Side-chain swaps in a minibinder against a firefly circadian clock-controlled protein

The target was the circadian clock-controlled protein of Pyrocoelia pectoralis, or possibly one domain of it.

Target sequence: MKVLTILSVLVLKALSKNLPSSFMVCDHFGSNVNECLTEAINSALVQLRNGIPEIDIPSIEPMRPGSNITVRKNDAIISLHDVHMYNLSNAVVTDLKSNITRESFWLAANFSATDFTAIANYSVHGQLLFFHLDGGGKGIIDFKDTILQASMEGIVVNNRFRLNKFAVKVLPKLVIYDLQNIIRDQKKFSDDVNKVFNDSWDVLFYELEPELEELLSSIWLNYANVVLSYVPVSDK

Starting binder sequence: NIMMELQIIAPMLLPQLRRVERRMRRGGASKEDYPEYRQLRMELHFLYKLMDRMERDERDDDYDDDRDDYRRRRR

In silico complex, binder last:
Amino acid sequence: MKVLTILSVLVLKALSKNLPSSFMVCDHFGSNVNECLTEAINSALVQLRNGIPEIDIPSIEPMRPGSNITVRKNDAIISLHDVHMYNLSNAVVTDLKSNITRESFWLAANFSATDFTAIANYSVHGQLLFFHLDGGGKGIIDFKDTILQASMEGIVVNNRFRLNKFAVKVLPKLVIYDLQNIIRDQKKFSDDVNKVFNDSWDVLFYELEPELEELLSSIWLNYANVVLSYVPVSDK
Amino acid sequence: NIMMELQIIAPMLLPQLRRVERRMRRGGASKEDYPEYRQLRMELHFLYKLMDRMERDERDDDYDDDRDDYRRRRR
Repeated sequence: MKVLTILSVLVLKALSKNLPSSFMVCDHFGSNVNECLTEAINSALVQLRNGIPEIDIPSIEPMRPGSNITVRKNDAIISLHDVHMYNLSNAVVTDLKSNITRESFWLAANFSATDFTAIANYSVHGQLLFFHLDGGGKGIIDFKDTILQASMEGIVVNNRFRLNKFAVKVLPKLVIYDLQNIIRDQKKFSDDVNKVFNDSWDVLFYELEPELEELLSSIWLNYANVVLSYVPVSDK
Repeated sequence: NIMMELQIIAPMLLPQLRRVERRMRRGGASKEDYPEYRQLRMELHFLYKLMDRMERDERDDDYDDDRDDYRRRRR
């Protein structure tokens, strides 16, 4: 029993890994930490385009949350399957501030993302606006010239970062919707609905923004935690 | 007929909007009145834009032709 427990701990320690040496590790307690983190995050986003298969970090390009997602808006239920998010790796930190201790951390950053795209197989059922929606198919949402305002906070456990909260504001200059079959078996009408949604993209975005931001925050929290589990807290 | 259903919905929404407007004018705006007012305005906004879009699509279909559209082009 004690020998098996010791072997289990040794095996777990032997499987503990850091990001490859090509990834920057900042002095998290230094006076220049914010500039270092800016550079480290920008470099990491580029390097994550291929994932890191050696330590089971999936590619950020496209980012795939993997799980089926259910979103409720008013009386409508929206189900999303096979979510793919493209071009997140093109985001660039434009402003960053942080507070890191040996027990907890907080970070806020603006990201300039030129464009990014979310694609999923969706279904929708229920009352939204004046419609009873009943549809589903391929859904595409393009966010053009978008600024992301992100904040993160969490704790330090076993010399590693663990995010507890990720919150994002999505500030697009334009959103383009392509929601195939939004009204089941009514292709012409569904096309008209899409054209109207795009003619007033900002009115629709404002209506959907809270649920969208909560969903993106959850997806990005999970991916960030996978990466952060390989980042040691460092004073060098 | 989808267009006829949309034309029925507008008269159902307008009295609700006017009731909220009267409530806001009479007693001053509350925090709950502004979201309800905005929701109804947004619903009417999309409803009328959709009806207008469907009318444009009918004109575009007439331009693209067929036997039924042929009679309309003569007029």

None of these binders was made or tested, so every structure and outcome is computed rather than measured.

The first variant carried L6F, in the binder's first helix, and was computed to be about neutral. The leucine had rested against the target's F130, and the larger phenylalanine reached F189 as well. Meanwhile, binder I9 lost touch with target F130, and binder M54 with target D192, so the gain may have been offset. The starting design remained the parent, the best design so far and the basis for the next swap.

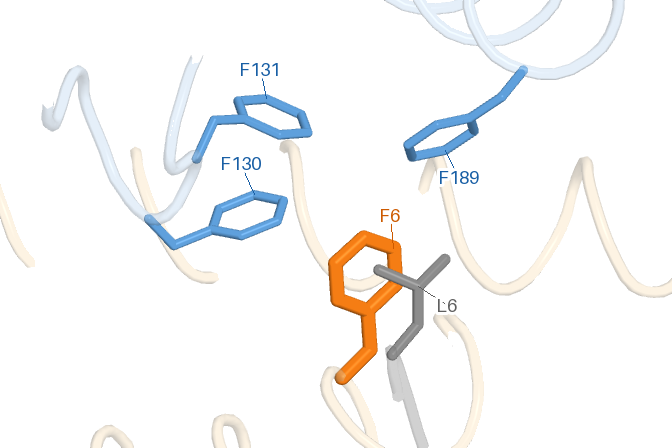
L6F beside target F130, F131 and F189, with the old side chain in gray, the new one in orange and target residues in blue. Only one of the repeated predictions is pictured each time, with dashes for its possible hydrogen bonds; the text goes by what most predictions agree on, which may be fewer bonds.

With L6M, the computed result was again little changed. Methionine lay against target F130 just as leucine had, while binder M54 slipped away from target D192. The position seemed to accept several hydrophobic shapes, and the leucine stayed.

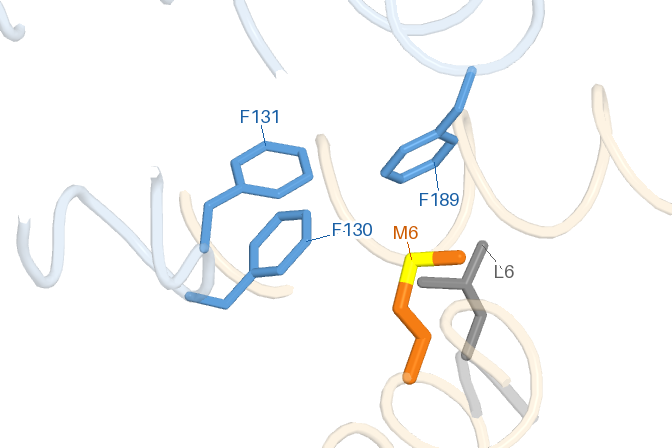
L6M with target F130, F131 and F189.

R53Q, in the binder's second helix, was computed to be favorable. Arginine had lain along target D192, K195 and V196 and formed a salt bridge with D199, but it also held a positive charge near K195. Glutamine kept the packing and gave up both the bridge and the like-charge pairing, and binder D57 now formed a salt bridge with K195. Relieving repulsion around that lysine was probably worth more than the lost bridge. This variant became the parent.

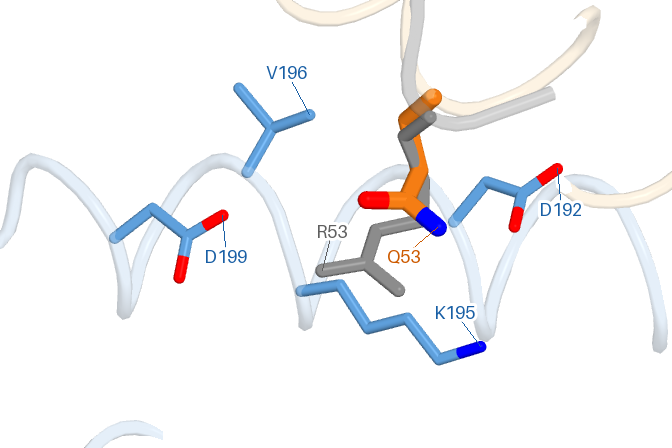
R53Q with target D192, K195, V196 and D199.

L50E was computed to be strongly unfavorable. The binder's leucine had sat among target F130, F131, F189, D192, V193 and V196, a largely hydrophobic patch. With glutamate there, the binder could no longer be placed on the target with confidence. Burying a negative charge among oily side chains, and beside an aspartate, would be expected to cost a great deal.

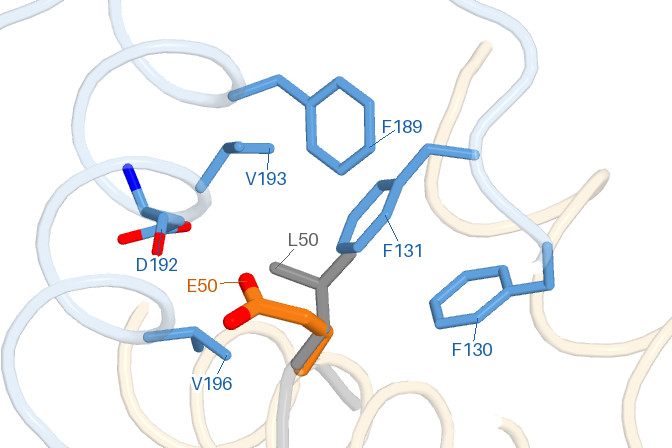
L50E laid onto the parent's pose, with target F130, F131, F189, D192, V193 and V196.

Next came M42V, which the computation found favorable. Methionine had stretched across target V203, Y206 and E207, whereas the shorter valine sat against L129 and V203. A compact side chain may fit better between those aliphatic residues. The contacts did not fully explain the gain, because binder E43 and L50 lost packing against target F130, and binder F46 against L129. The valine was carried forward.

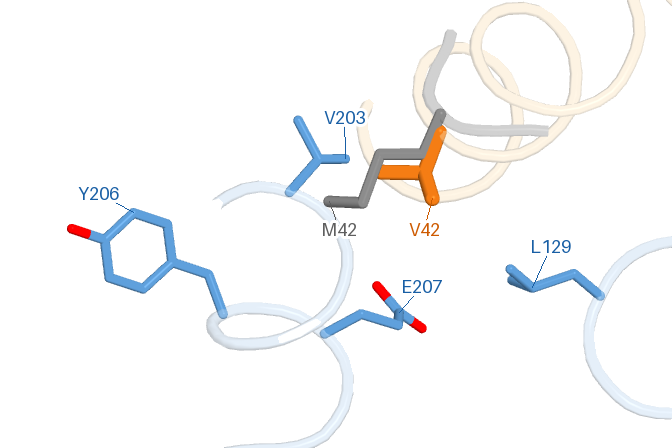
M42V with target L129, V203, Y206 and E207.

For L50S, the computed effect was severely unfavorable. Leucine in this parent touched target F131, F189, D192, V193 and V196, and serine left no reliable binding pose. Since serine is uncharged, charge could not be the only concern at this position. A small polar side chain probably left the hydrophobic patch unfilled.

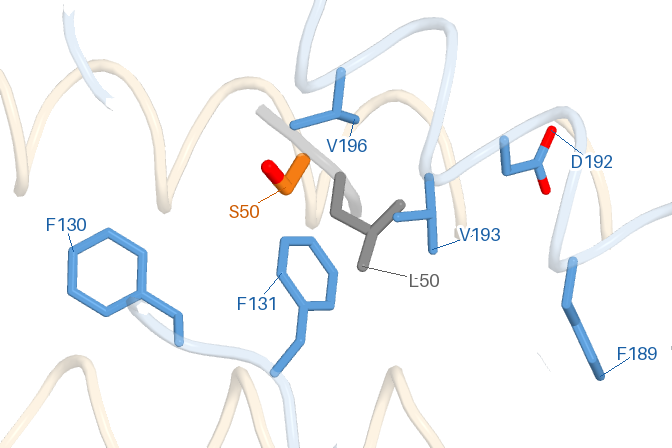
L50S with target F130, F131, F189, D192, V193 and V196.

The combination I2V/L47F/L50Y/E58A was computed to be unfavorable. Binder V2 still touched target F189, and F47 still touched F130. Tyrosine at 50 kept most of leucine's neighbors but traded target F189 for F130. Alanine at 58 gave up a salt bridge with target K188, and binder E43 lost its hydrogen bond to the F130 backbone. Either the lost polar contacts or the bulkier rings could have been responsible, and the parent was kept.

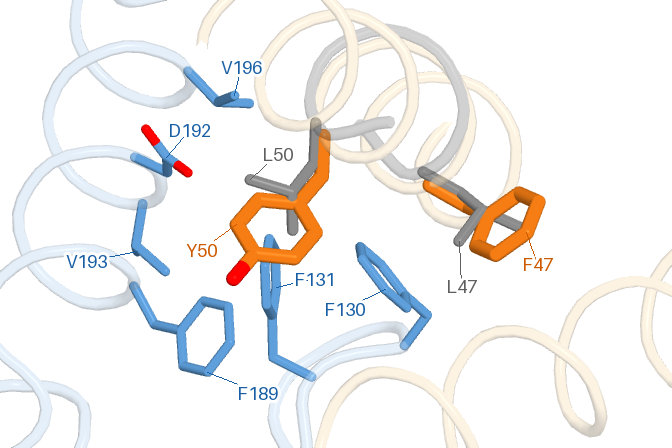
L50Y and L47F with target F130, F131, F189, D192, V193 and V196.

D61E made no appreciable computed difference. Aspartate and glutamate both formed a salt bridge with target K188, and binder L50 regained contact with target F130. The flexible lysine could apparently meet an acid of either length. The swap was not retained.

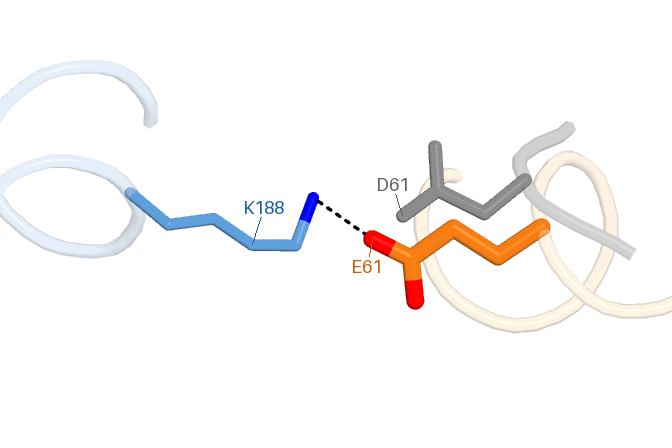
D61E with target K188.

V42R/E43W/Q53E/D57N together were computed to be highly unfavorable. In the parent, V42 had packed against target L129 and V203, E43 had hydrogen-bonded to the F130 backbone, Q53 had lain beside D192, and D57 had paired with K195. The variant had no dependable pose. It put a long, charged side chain in a hydrophobic spot, replaced a hydrogen-bonding acid with a bulky ring, set an acid near D192 and removed a partner of K195. Any of these might have done the damage.

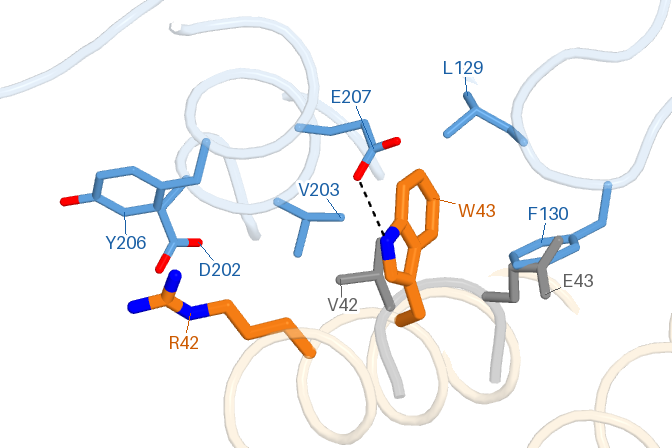
E43W and V42R with target L129, F130, D202, V203, Y206 and E207.

The swap R56K came out as essentially neutral in the computation. Arginine had only grazed target D199, and lysine made no lasting contact. Little seemed to depend on which basic residue occupied this edge position, so the arginine stayed.

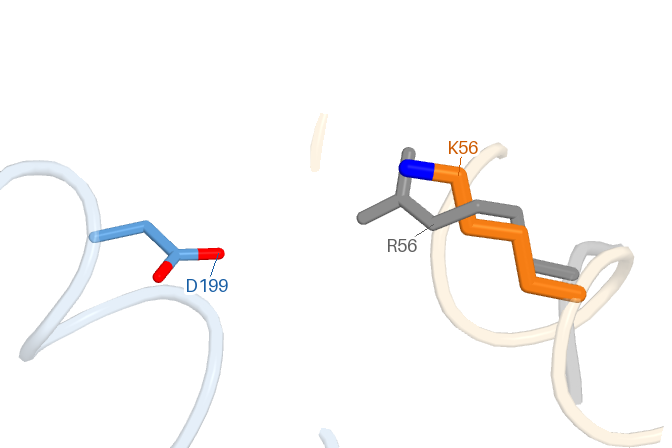
R56K with target D199.

R38K/L50A was computed to be very unfavorable. Arginine 38 had formed a salt bridge with target E207, which lysine did not maintain. Alanine at 50 merely brushed target F130, F131 and V196, where leucine had packed broadly. Binder I9 also lost its packing on F130, and E43 its hydrogen bond to that residue's backbone. The serine result suggested that shrinking position 50 was a major cause, although the two swaps were not separated.

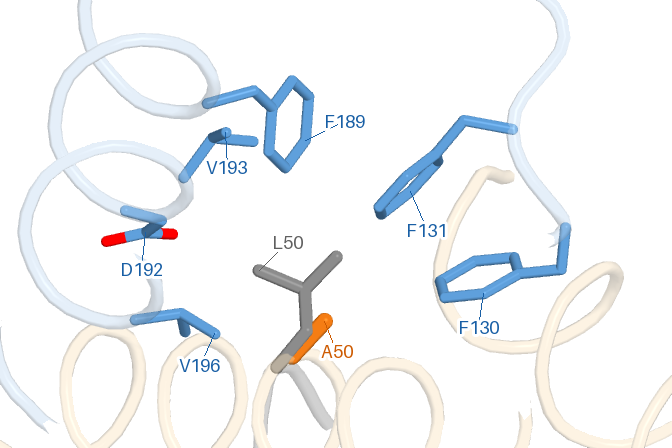
L50A with target F130, F131, F189, D192, V193 and V196.

A large unfavorable effect was computed for K49I/R56N. Lysine 49 had lain against target V196, and R56 had been at the fringe of D199. After the swaps, the binder's placement was uncertain. Both removed a positive charge near an acidic stretch of the target, and the branched isoleucine may also have fitted poorly where a slender lysine had been.

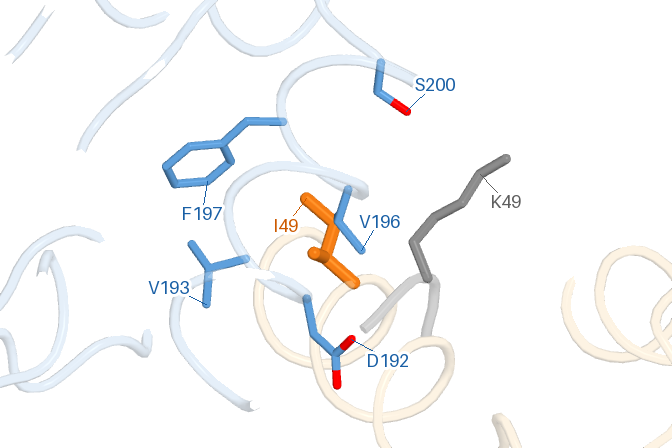
K49I laid onto the parent's pose, with target D192, V193, V196, F197 and S200.

K49Y, on its own, was also computed to be sharply unfavorable. The lysine's contact with target V196 gave way to a complex with no trustworthy pose, so a change at 49 alone could be enough. Lysine offers a flexible hydrocarbon stem for packing and a charged tip that can reach water or a nearby acid. Neither tyrosine nor isoleucine offers that combination, which may explain both results.

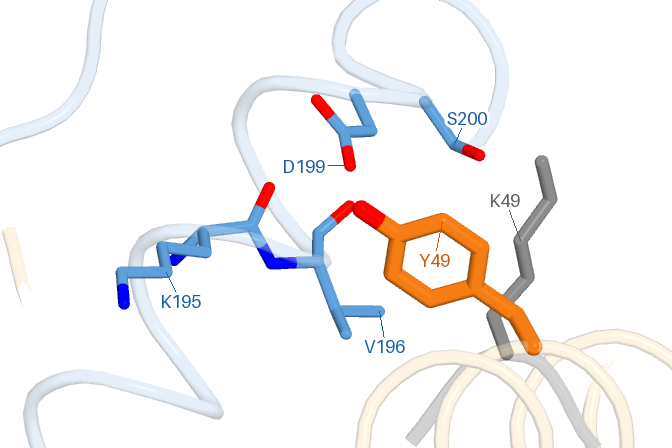
K49Y laid onto the parent's pose, with target K195, V196, D199 and S200.

P11V/Q39M/R41K/E43S was computed to be favorable. Serine 43 kept the hydrogen bond to the backbone of target F130 and packed against that residue, whereas glutamate had packed against L129. Methionine 39 only skimmed target N74 and L129, where glutamine had rested on L129. Positions 11 and 41 had no steady target contact before or after, though replacing a proline may have steadied the first helix. A small, uncharged hydrogen-bonding group plausibly suited this hydrophobic target loop, but no single swap could be credited. All four passed into the new parent.

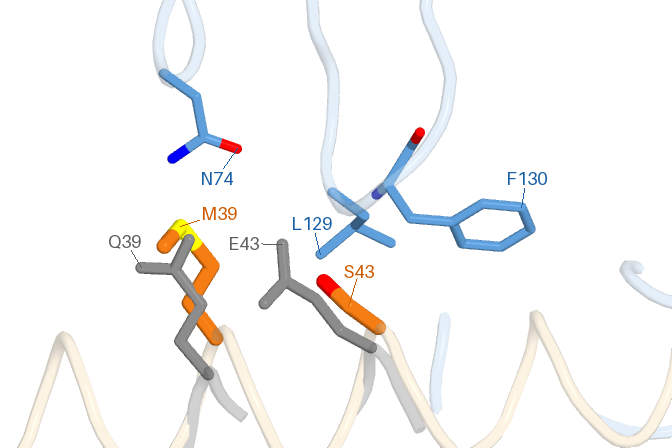
E43S and Q39M with target N74, L129 and F130.

With Q53H, the computed outcome hardly moved. Histidine gained a hydrogen bond to target D192 and still packed against D192 and K195, but lost glutamine's contact with V196. Binder H45 picked up target V203, and D57 a salt bridge with K188. These additions brought no clear benefit, and glutamine remained. Both residues are polar and largely uncharged, which may be what mattered here.

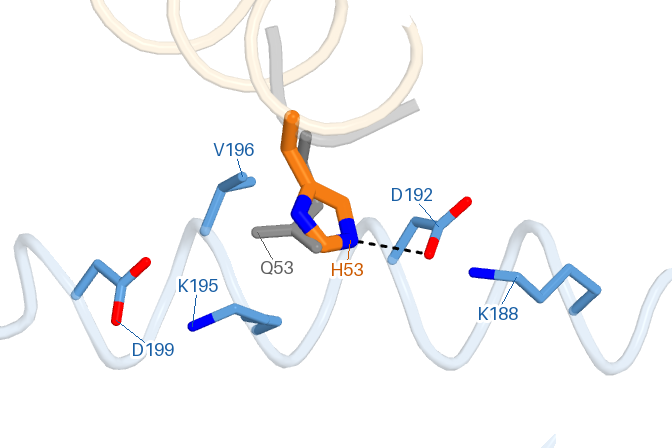
Q53H with target K188, D192, K195, V196 and D199.

The variant I2V/L6H/F46W/L50F was computed to be heavily unfavorable. In the parent, I2 and L6 had both touched target F189, while F46 had nestled among V196, F197, S200, V203 and L204, next to the patch held by L50. No convincing pose survived. Enlarging two central side chains at once may have overfilled the interface, though the more polar histidine at 6 could also have contributed.

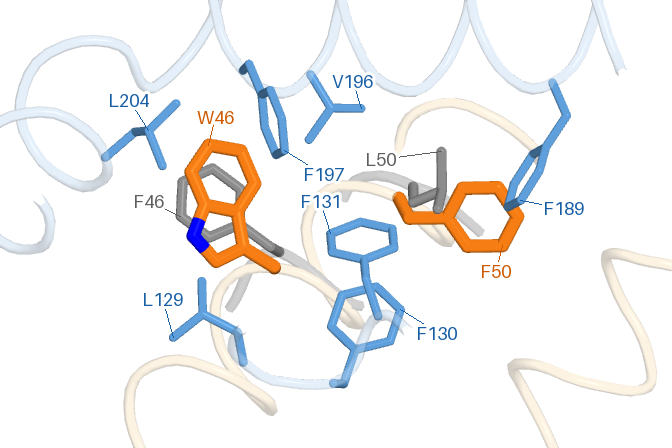
F46W and L50F laid onto the parent's pose, with target L129, F130, F131, F189, V196, F197 and L204.

L13M was computed to be neither favorable nor unfavorable. Leucine had only just reached target F130, and the longer methionine packed against it. That closer contact gave no evident advantage, and the parent stood.

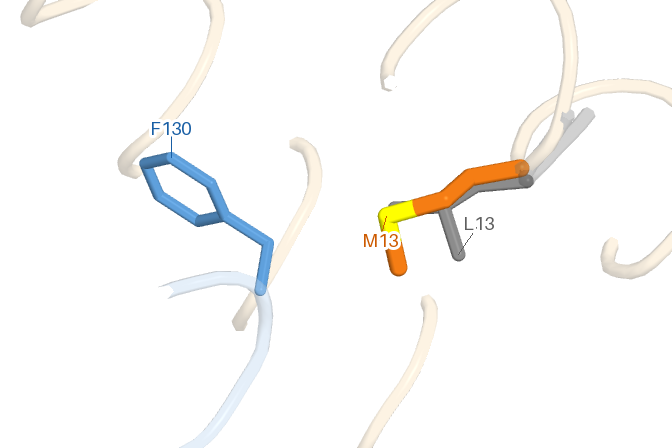
L13M with target F130.

For I9L/E36M, the computed effect was favorable. Isoleucine 9 had touched target F130, while leucine touched F131. Glutamate 36 had made no steady contact, but methionine reached F130. Binder S43 also gained target F131 and H45 regained V203, while V42 lost E207. The pair probably gave the loop's two phenylalanines better hydrophobic cover, though their separate shares were unknown. Both swaps were kept.

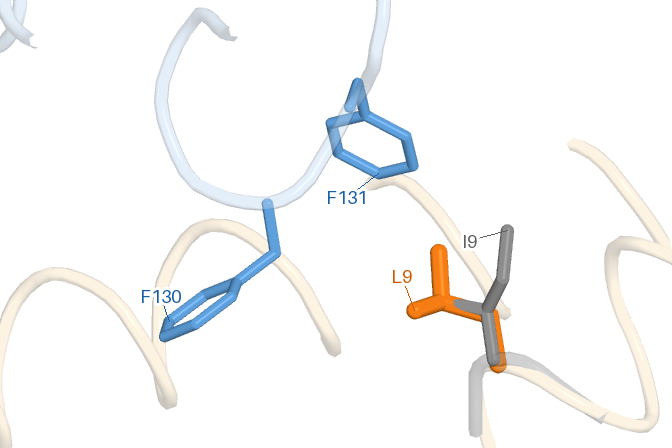
I9L with target F130 and F131.

That variant was the best overall. It carried I9L/P11V/E36M/Q39M/R41K/M42V/E43S/R53Q and was computed to be far more favorable than the starting design, with a confidently predicted interface.

Final binder sequence: NIMMELQILAVMLLPQLRRVERRMRRGGASKEDYPMYRMLKVSLHFLYKLMDQMERDERDDDYDDDRDDYRRRRR

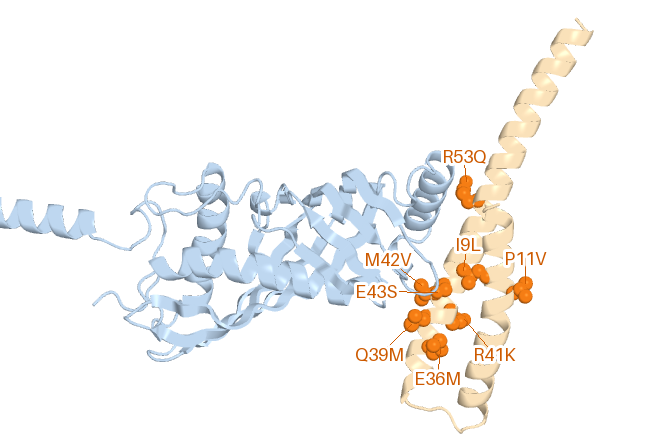
The whole final complex, with the target in pale blue, the binder in pale orange and side chains that differ from the start as orange spheres.

Against this target, the predictions favored a hydrophobic center formed by binder F46 and L50, lying on the target's helical surface from F189 to L204. Every variant that replaced L50 fared worse, and F46 was changed only within one unfavorable combination. Around the target's L129, F130 and F131 loop, the favored design placed hydrophobic side chains at binder positions 9, 13, 36, 39, 40 and 47, a compact valine at 42, and a serine at 43 that hydrogen-bonded to the backbone. Binder I2, L6 and M54 covered target F189.

At the rim, the predictions favored lysine at 49, lying on target V196 and pairing with D199, and an uncharged polar residue at 53 beside K195. The final model also paired binder R38 with target E207 and D57 with K195, and hydrogen-bonded H45 to S200. The changes to avoid, by these predictions, were a charged or small residue at 50, a ring or branched replacement at 49, arginine at 53 and, less certainly, extra aromatic bulk in the center.